# Designing a minibinder for a Sphingobacterium NTF2 family protein

The target is a nuclear transport factor 2 (NTF2) family protein from Sphingobacterium.

Target sequence: MKDQIFKLEKAYWTGMENHDLETVTNLTYFPCVLASKNGPRIMTEDDFKKVFEQAEGMEMKVNKIDDVKFHNASDEVAVIAYRIELMHKVKGEEVISKCACSSTWLKIENTWKCIQHAEADIELE

Starting binder: MKKEKSEVEELTKEEVEKLLAGKSLKELIEFIMYYLYYGSRSVTLTNSDGDEKTLYRSGSGPFLMYFDLMILLEDFEDIKGIKFERR

The predicted pose of the binder on its target:
């Protein structure tokens, strides 16, 4: 189960890198619960599509994912946590960032969907 | 533990008015994200009622940060103050 869920988590990030709305939408349960340093949020499908469209053209790549932790609460509920390092391009310049992430996956009709994602920014210094 | 000095830059009223003139919400968010990526630890906005919102860089890159900023700013009107806390 760990390898299956980690594969789905990576597919989600690949979808974000490639601006692949269909892939990311199919992996997301709506509404999805989000949290970051800017506070908790509920993401509806409409808000998700709006943001995804507006963020088009913003470049981001996953450099690496490590320190993976995994817990399956049941055969239908899995939680994964990890560190991720990203490269962004902003006005042609590279920015490296890191965060600690967690995601909760729920199995619905033999299909896994992300129901929750949280991020904590990690300062590089 | 060693700590770098934080530097705070507050825009003048005229600078805020010039910055906001003709900007869409998307343009404002992109402006804020630029500063958060390039050296600001936070950006604080103040409205005409004196309410403040402080916005932070997240590690996830553009999607989650853009979503947070869109939701936080969608109904935050009459911005009169902008303050940057530098890294």
């Amino acid at each position: 189960m760990k390898d299956q869920i980690f594969k789905l988590e990576k597919a989600y990030w690949t979808g974000m890198e490639n601006h692949d709305l269909e892939t990311v939408t199919n992996l997301t349960y709506f509404p999805c619960v989000l949290a970051s340093k800017n506070g908790p949020r509920i993401m509806t499908e409409d808000d998700f599509k709006k943001v995804f469209e507006q963020a088009e053209g913003m470049e981001m790549k996953v450099n690496k994912i490590d320190d993976v932790k995994f817990h399956n609460a049941s055969d239908e509920v899995a939680v994964i946590a990890y560190r991720i390092e990203l490269m962004h391009k902003v006005k042609g310049e590279e920015v490296i960032s890191k965060c600690a992430c967690s995601s909760t996956w729920l199995k619905i009709e033999n299909t896994w969907k992300c129901i929750q994602h949280a991020e904590a920014d990690i300062e590089l210094e | 533990m060693k700590k770098e000095k934080s530097e705070v830059e507050e825009l003048t009223k005229e600078e805020v008015e010039k910055l906001l003139a003709g900007k869409s919400l998307k343009e404002l968010i992109e402006f804020i994200m630029y500063y958060l990526y390039y050296g600001s630890r936070s950006v604080t906005l103040t409205n005409s009622d004196g309410d403040e919102k402080t916005l932070y860089r997240s590690g996830s890159g553009p999607f989650l940060m853009y979503f947070d900023l869109m939701i936080l700013l969608e109904d935050f009107e009459d911005i009169k103050g902008i303050k940057f806390e530098r890294r």

All structures and binding outcomes here are computer predictions, not measurements.

## Helix 3 and its neighbors

Binder D68 hydrogen-bonds to target S36, touches N38 and forms a salt bridge with R41. What does D68E do?

Prediction: The design scores level with the start, so the change is not kept. The longer acid retains the salt bridge, and losing the S36 bond has no apparent net cost.

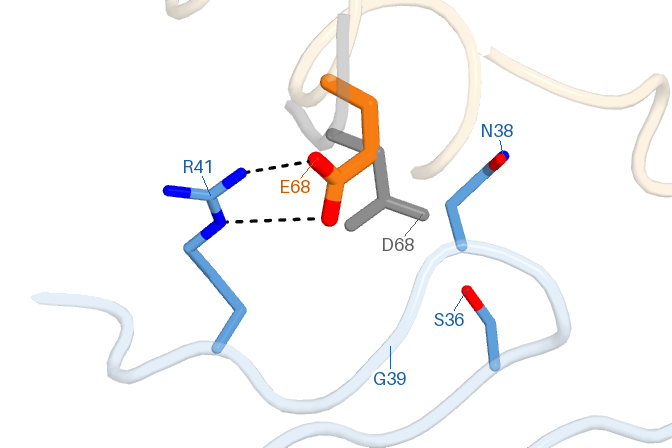
D68E near target S36, N38 and R41, with the old side chain gray, the new one orange and target residues blue. In every panel, a dashed line is a polar contact in that particular model; the discussion ignores those that don't recur across predictions.

Binder M70 lies against target K50 and V51. How does M70L fare?

Prediction: Predicted binding is about the same, and M70 stays. Leucine reaches only V51, suggesting that the K50 contact adds little.

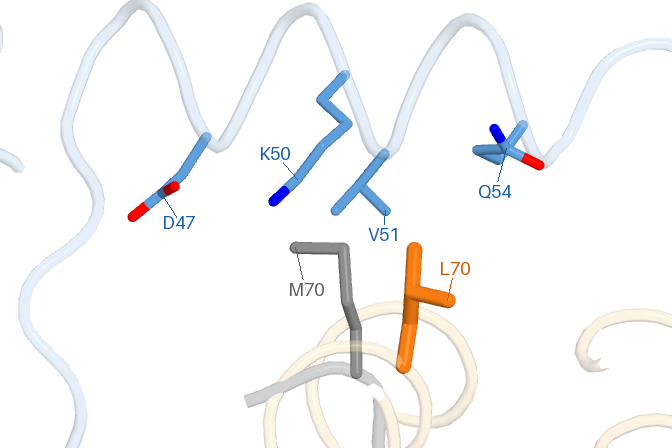
M70L beside target K50 and V51.

Binder E30 touches target M58, S60 hydrogen-bonds to target E119, and G61 grazes target L86 and H88. What follows from E30S, S60K and G61H?

Prediction: This design scores below the start and is dropped. S30 has no lasting contact, K60 meets target L86, C99 and E119, and H61 meets target W13 and M16. Bulk may crowd the loop, but no single change can be blamed.

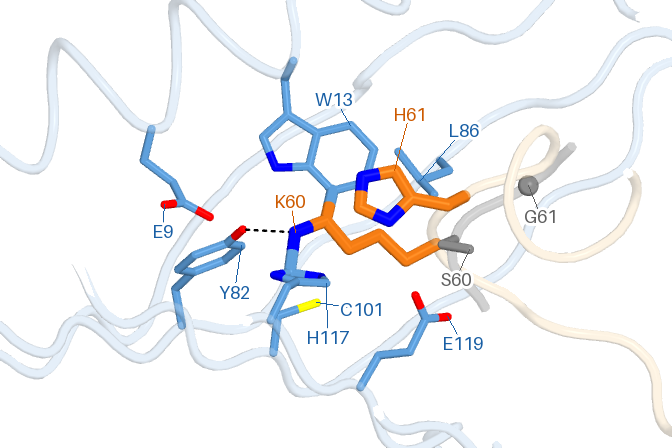
S60K and G61H among target W13, L86 and E119.

What if binder E30, next to target M58, changes alone through E30Q?

Prediction: There is little difference, and E30 remains. Glutamine only brushes M58, so the negative charge seems dispensable.

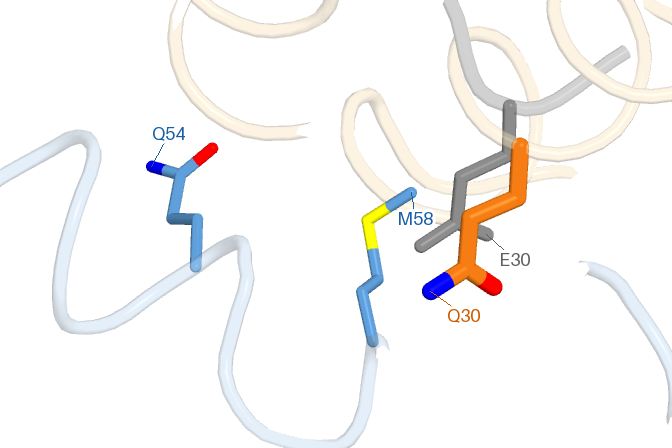
E30Q near target Q54 and M58.

Binder Y66 rests against target V51, Q54 and M58. What is the effect of Y66I?

Prediction: Predicted binding is stronger, making this the best design so far. Isoleucine keeps those neighbors and adds target A55, while binder K26 gains a hydrogen bond to the backbone of target E56. A compact hydrophobic side chain may fit this largely nonpolar patch more closely.

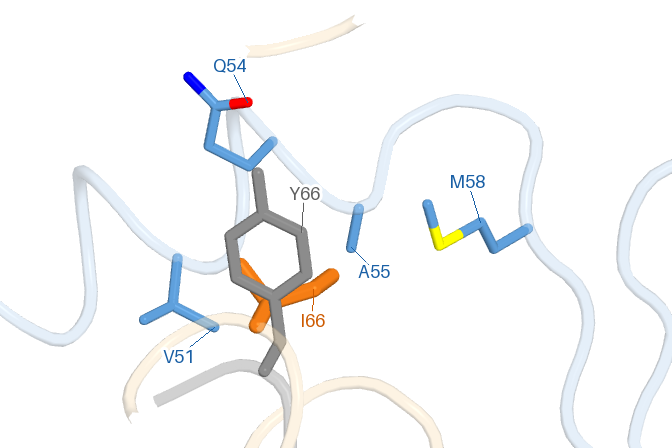
Y66I against target V51, Q54, A55 and M58.

## Across the helices and the loop

Binder E30 touches target M58, the G59 backbone bonds to target S97 and D121, and F67 meets target R41, M43, D47 and V51. How do E30Y, G59N and F67W fare together?

Prediction: The design scores above the best so far, and all three changes carry forward. Y30 hydrogen-bonds to the backbone of target Q54. N59 bonds to the target backbone at K98 and I122 and touches L124, while W67 reaches target L34. Both hydrogen bonding and the broader ring may help, though their shares cannot be separated.

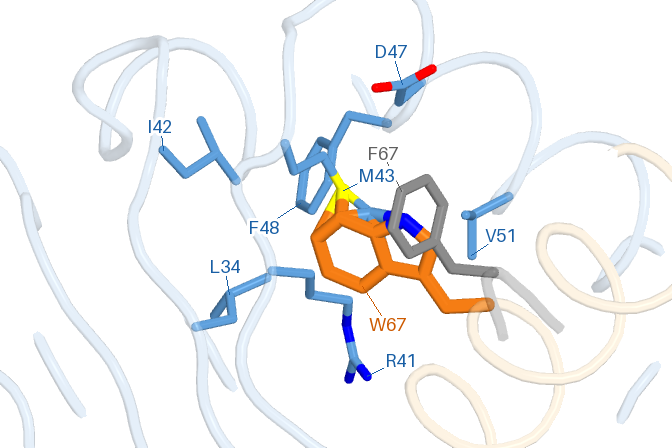
F67W among target L34, R41, M43 and V51.

Binder Y37 contacts target H88, V90 and V95, Y38 bonds to the target backbone at E93 and E94, and W67 covers target L34, R41, M43 and V51. What do Y37A, Y38P and W67A do?

Prediction: Predicted binding is weaker, and the changes are discarded. A37 hardly reaches target V95, P38 has no stable partner, and A67 keeps only target M43 and V51. Lost aromatic surface is a likely cause, and proline may also disturb helix 2.

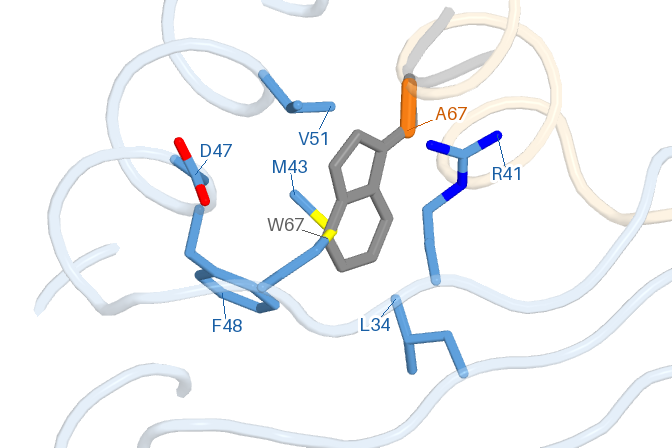
W67A with target L34, R41, M43 and V51.

Binder Y34 leans on target V90 and K91, while D68 pairs with target R41. What comes of Y34N and D68W?

Prediction: The result is roughly a tie, and neither is kept. N34 touches only target K91, and W68 lies along target N38, G39 and R41. That added surface may offset the lost salt bridge.

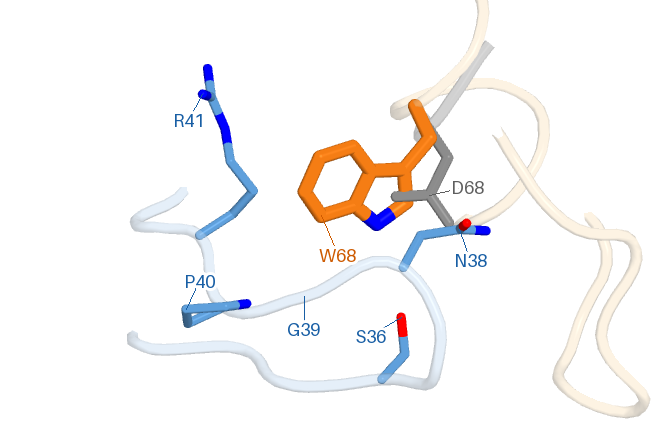
D68W beside target N38, G39 and R41.

Binder Y56, on strand 3, contacts target K37 and N38, while N59 engages target K98, D121, I122 and L124. How do Y56L and N59D compare?

Prediction: The design scores about even with the best so far, which stands. L56 preserves the strand's contacts. D59 keeps its backbone bond to target D121 but loses the other partners and sits near the like charges of target D121 and E123. The contacts do not explain why this is tolerated.

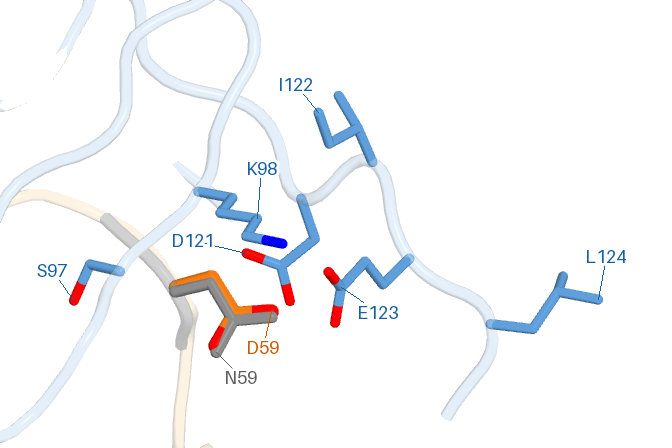
N59D near target K98, D121, I122 and E123.

Binder D68 now contacts only target R41. What does D68E do in this setting?

Prediction: Again predicted binding hardly moves, and D68 stays. Glutamate holds the salt bridge and touches target N38, so either acid appears to serve.

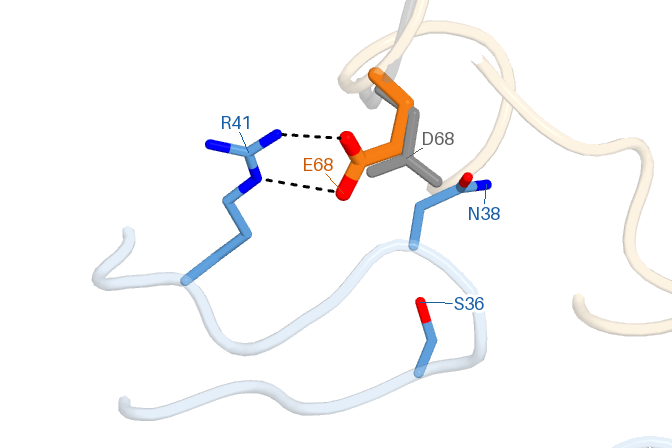
D68E with target S36, N38 and R41.

Binder N59 hydrogen-bonds with target K98, D121 and I122. What happens with N59V?

Prediction: It scores below the best design so far and is dropped. Valine's backbone bonds to target S97 and D121, but the K98 and I122 bonds disappear. Aspartate also loses those without an evident penalty, so valine's branched, nonpolar side chain may itself suit this polar site poorly.

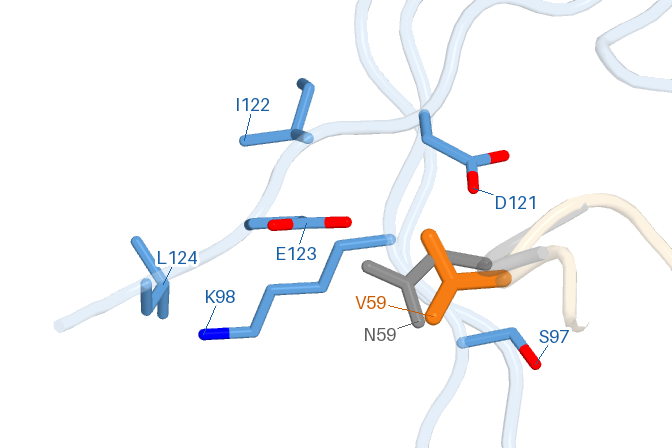
N59V near target S97, K98, D121 and I122.

## Helix 2 and nearby contacts

Binder Y34 touches target V90 and K91, Y38 engages target E93, E94 and V95, and the R57 backbone bonds to target K37. What do Y34K, Y38H and R57Q bring?

Prediction: Predicted binding is similar, and none is adopted. K34 touches target K91, H38 hydrogen-bonds to target E93, and Q57 retains the backbone bond, which needs no particular side chain. Neither tyrosine seems essential.

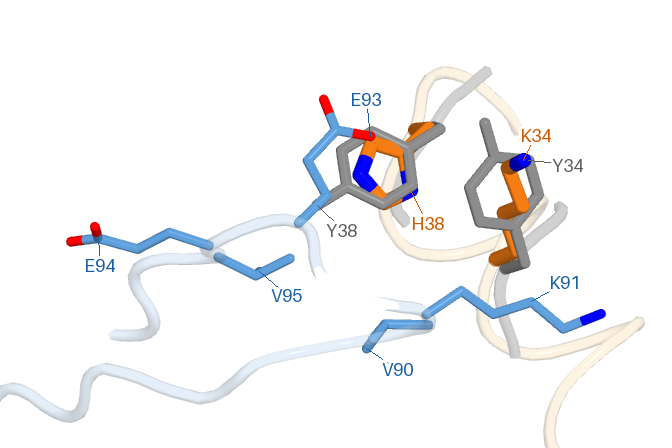
Y38H and Y34K beside target V90, K91 and E93.

Binder L25 and K26 both touch target Q54, and K26 hydrogen-bonds to it and to the backbone of target E56. How do L25V and K26M fare?

Prediction: The pair scores below the best design so far and is set aside. V25 loses contact, and M26 touches Q54 without either hydrogen bond. Losing lysine's amino group, a good donor to backbone oxygens, is a plausible but unisolated cause.

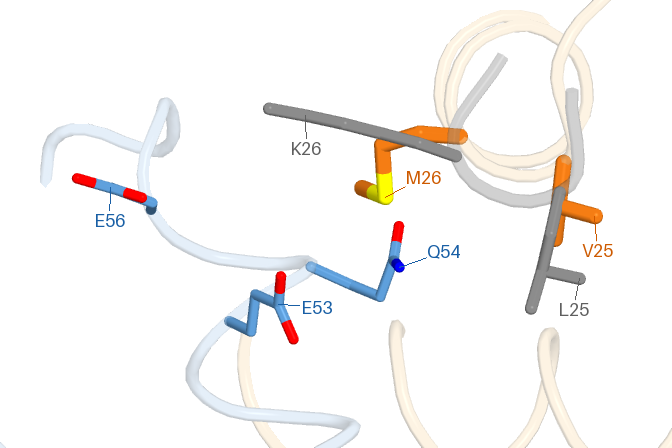
K26M and L25V near target E53, Q54 and E56.

Binder Y34 sits against target V90 and K91. Does removing its hydroxyl through Y34F matter?

Prediction: The design scores much the same, so Y34 remains. Phenylalanine keeps both neighbors, suggesting that the hydroxyl contributes little.

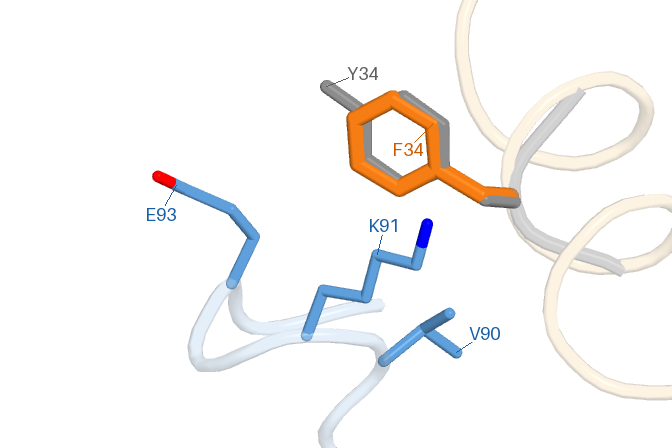
Y34F beside target V90, K91 and E93.

Binder L25 meets target Q54, and D68 pairs with target R41. What about L25I with D68E?

Prediction: Predicted binding holds steady, and neither carries forward. I25 only skims Q54, while E68 maintains the salt bridge. Close contact at position 25 appears optional.

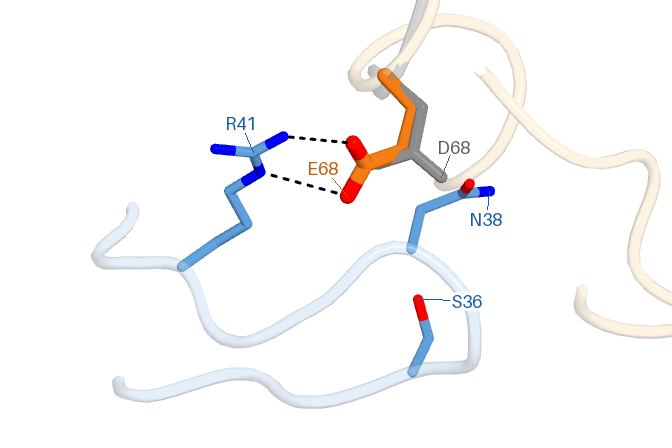
D68E next to target S36, N38 and R41.

Binder L25 touches target Q54, and F63 nestles among target M16, V51, F52, A55, M58 and M60. What results from L25K and F63Y?

Prediction: This design roughly matches the best so far without replacing it. K25 makes no lasting contact. Y63 keeps the pocket contacts and hydrogen-bonds to target H19 and the M16 backbone, perhaps just repaying the cost of burying a hydroxyl.

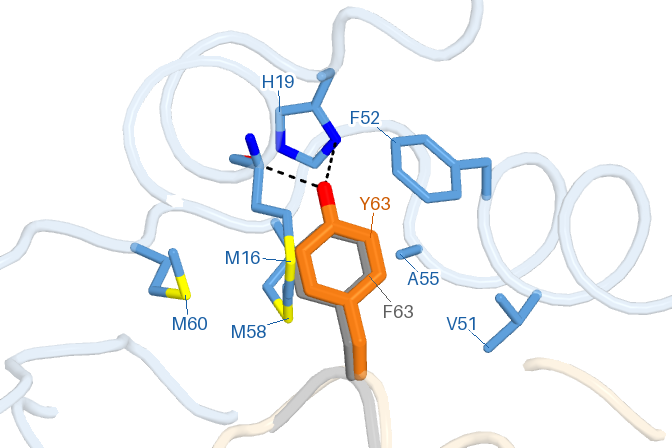
F63Y among target M16, H19, F52 and M60.

Binder Y38 touches target E93 and V95 and bonds to the backbone at E93 and E94, while binder I71 grazes target R41. What do Y38L and I71R do?

Prediction: Predicted binding is stronger, and both changes join the best design so far. L38 touches target E93, and R71 has no steady partner. Elsewhere, binder S58 gains a hydrogen bond to target D121, and binder L64 reaches target R41. Other contacts are lost, however, so the reason for the gain is unclear.

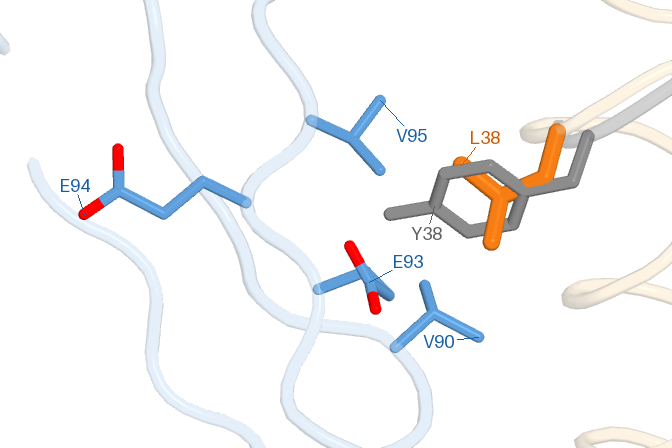
Y38L near target E93, E94 and V95.

## Around the loop and strand 3

Binder Y37 contacts target H88, V90 and V95, N59 bonds to target K98, D121 and I122, and F63 fills the pocket around target M16 and F52. How do Y37H, N59P and F63P fare?

Prediction: The design scores far below the best so far and is rejected. H37 loses target V90, P59 loses asparagine's hydrogen bonds while gaining a backbone bond to target H88, and P63 touches only target M16. An emptied pocket and proline's backbone constraints are likely causes, though neither is tested alone.

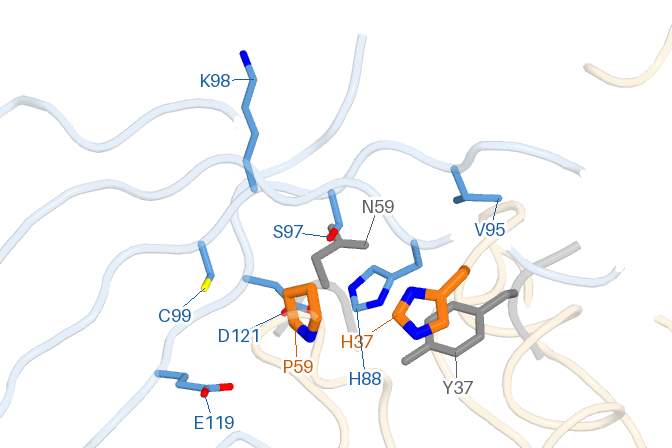
N59P and Y37H among target H88, V95, C99 and D121.

Binder L55, on strand 3, lies against target N38. What is the effect of L55Y?

Prediction: Predicted binding weakens, so L55 stays. Tyrosine still touches N38, but binder Y56 loses its contact with target K37, and binder S58 and N59 lose bonds to target D121 and K98, respectively. The larger ring may displace the strand and loop.

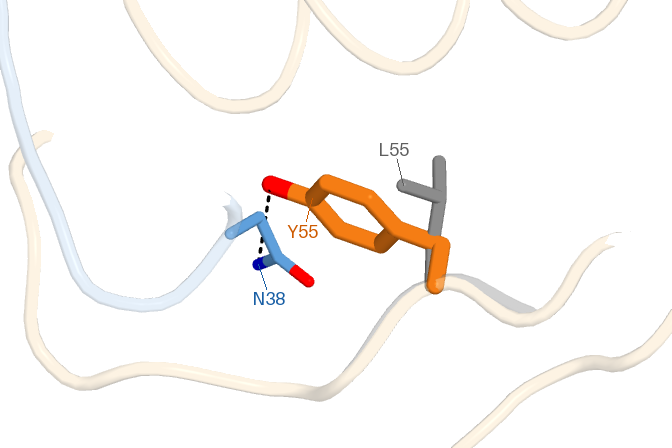
L55Y beside target N38.

## The whole interface

The best design overall carries E30Y, Y38L, G59N, Y66I, F67W and I71R. It scores far above the start, and its interface is predicted with confidence.

Final binder: MKKEKSEVEELTKEEVEKLLAGKSLKELIYFIMYYLYLGSRSVTLTNSDGDEKTLYRSNSGPFLMIWDLMRLLEDFEDIKGIKFERR

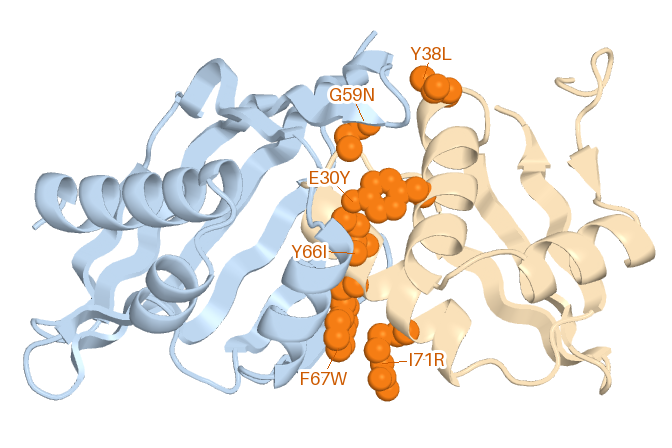
The final complex, with the target pale blue, the binder pale orange and changed side chains as orange spheres.

The predictions favor a hydrophobic face on binder helix 3. Position 63 suits phenylalanine or tyrosine in the pocket lined by target M16, F52, M58 and M60. Position 66 prefers isoleucine to tyrosine, the only gain traced to a single change. Large rings at binder 67, over target M43 and V51, and at binder 37, against target H88 and V95, also appear useful, though that evidence comes from combined changes.

Around this core, the predictions favor asparagine or aspartate at binder 59 near target D121, leucine over tyrosine at binder 55, and probably lysine at binder 26 to bond with the target backbone. Binder positions 34 and 68 accept varied chemistry, and 38 needs no ring.

The predictions argue against valine at binder 59 and tyrosine at 55. Less certainly, they also disfavor bulk at 60 and 61, prolines at 38, 59 and 63, and trimming the rings at 37 and 67 to alanine.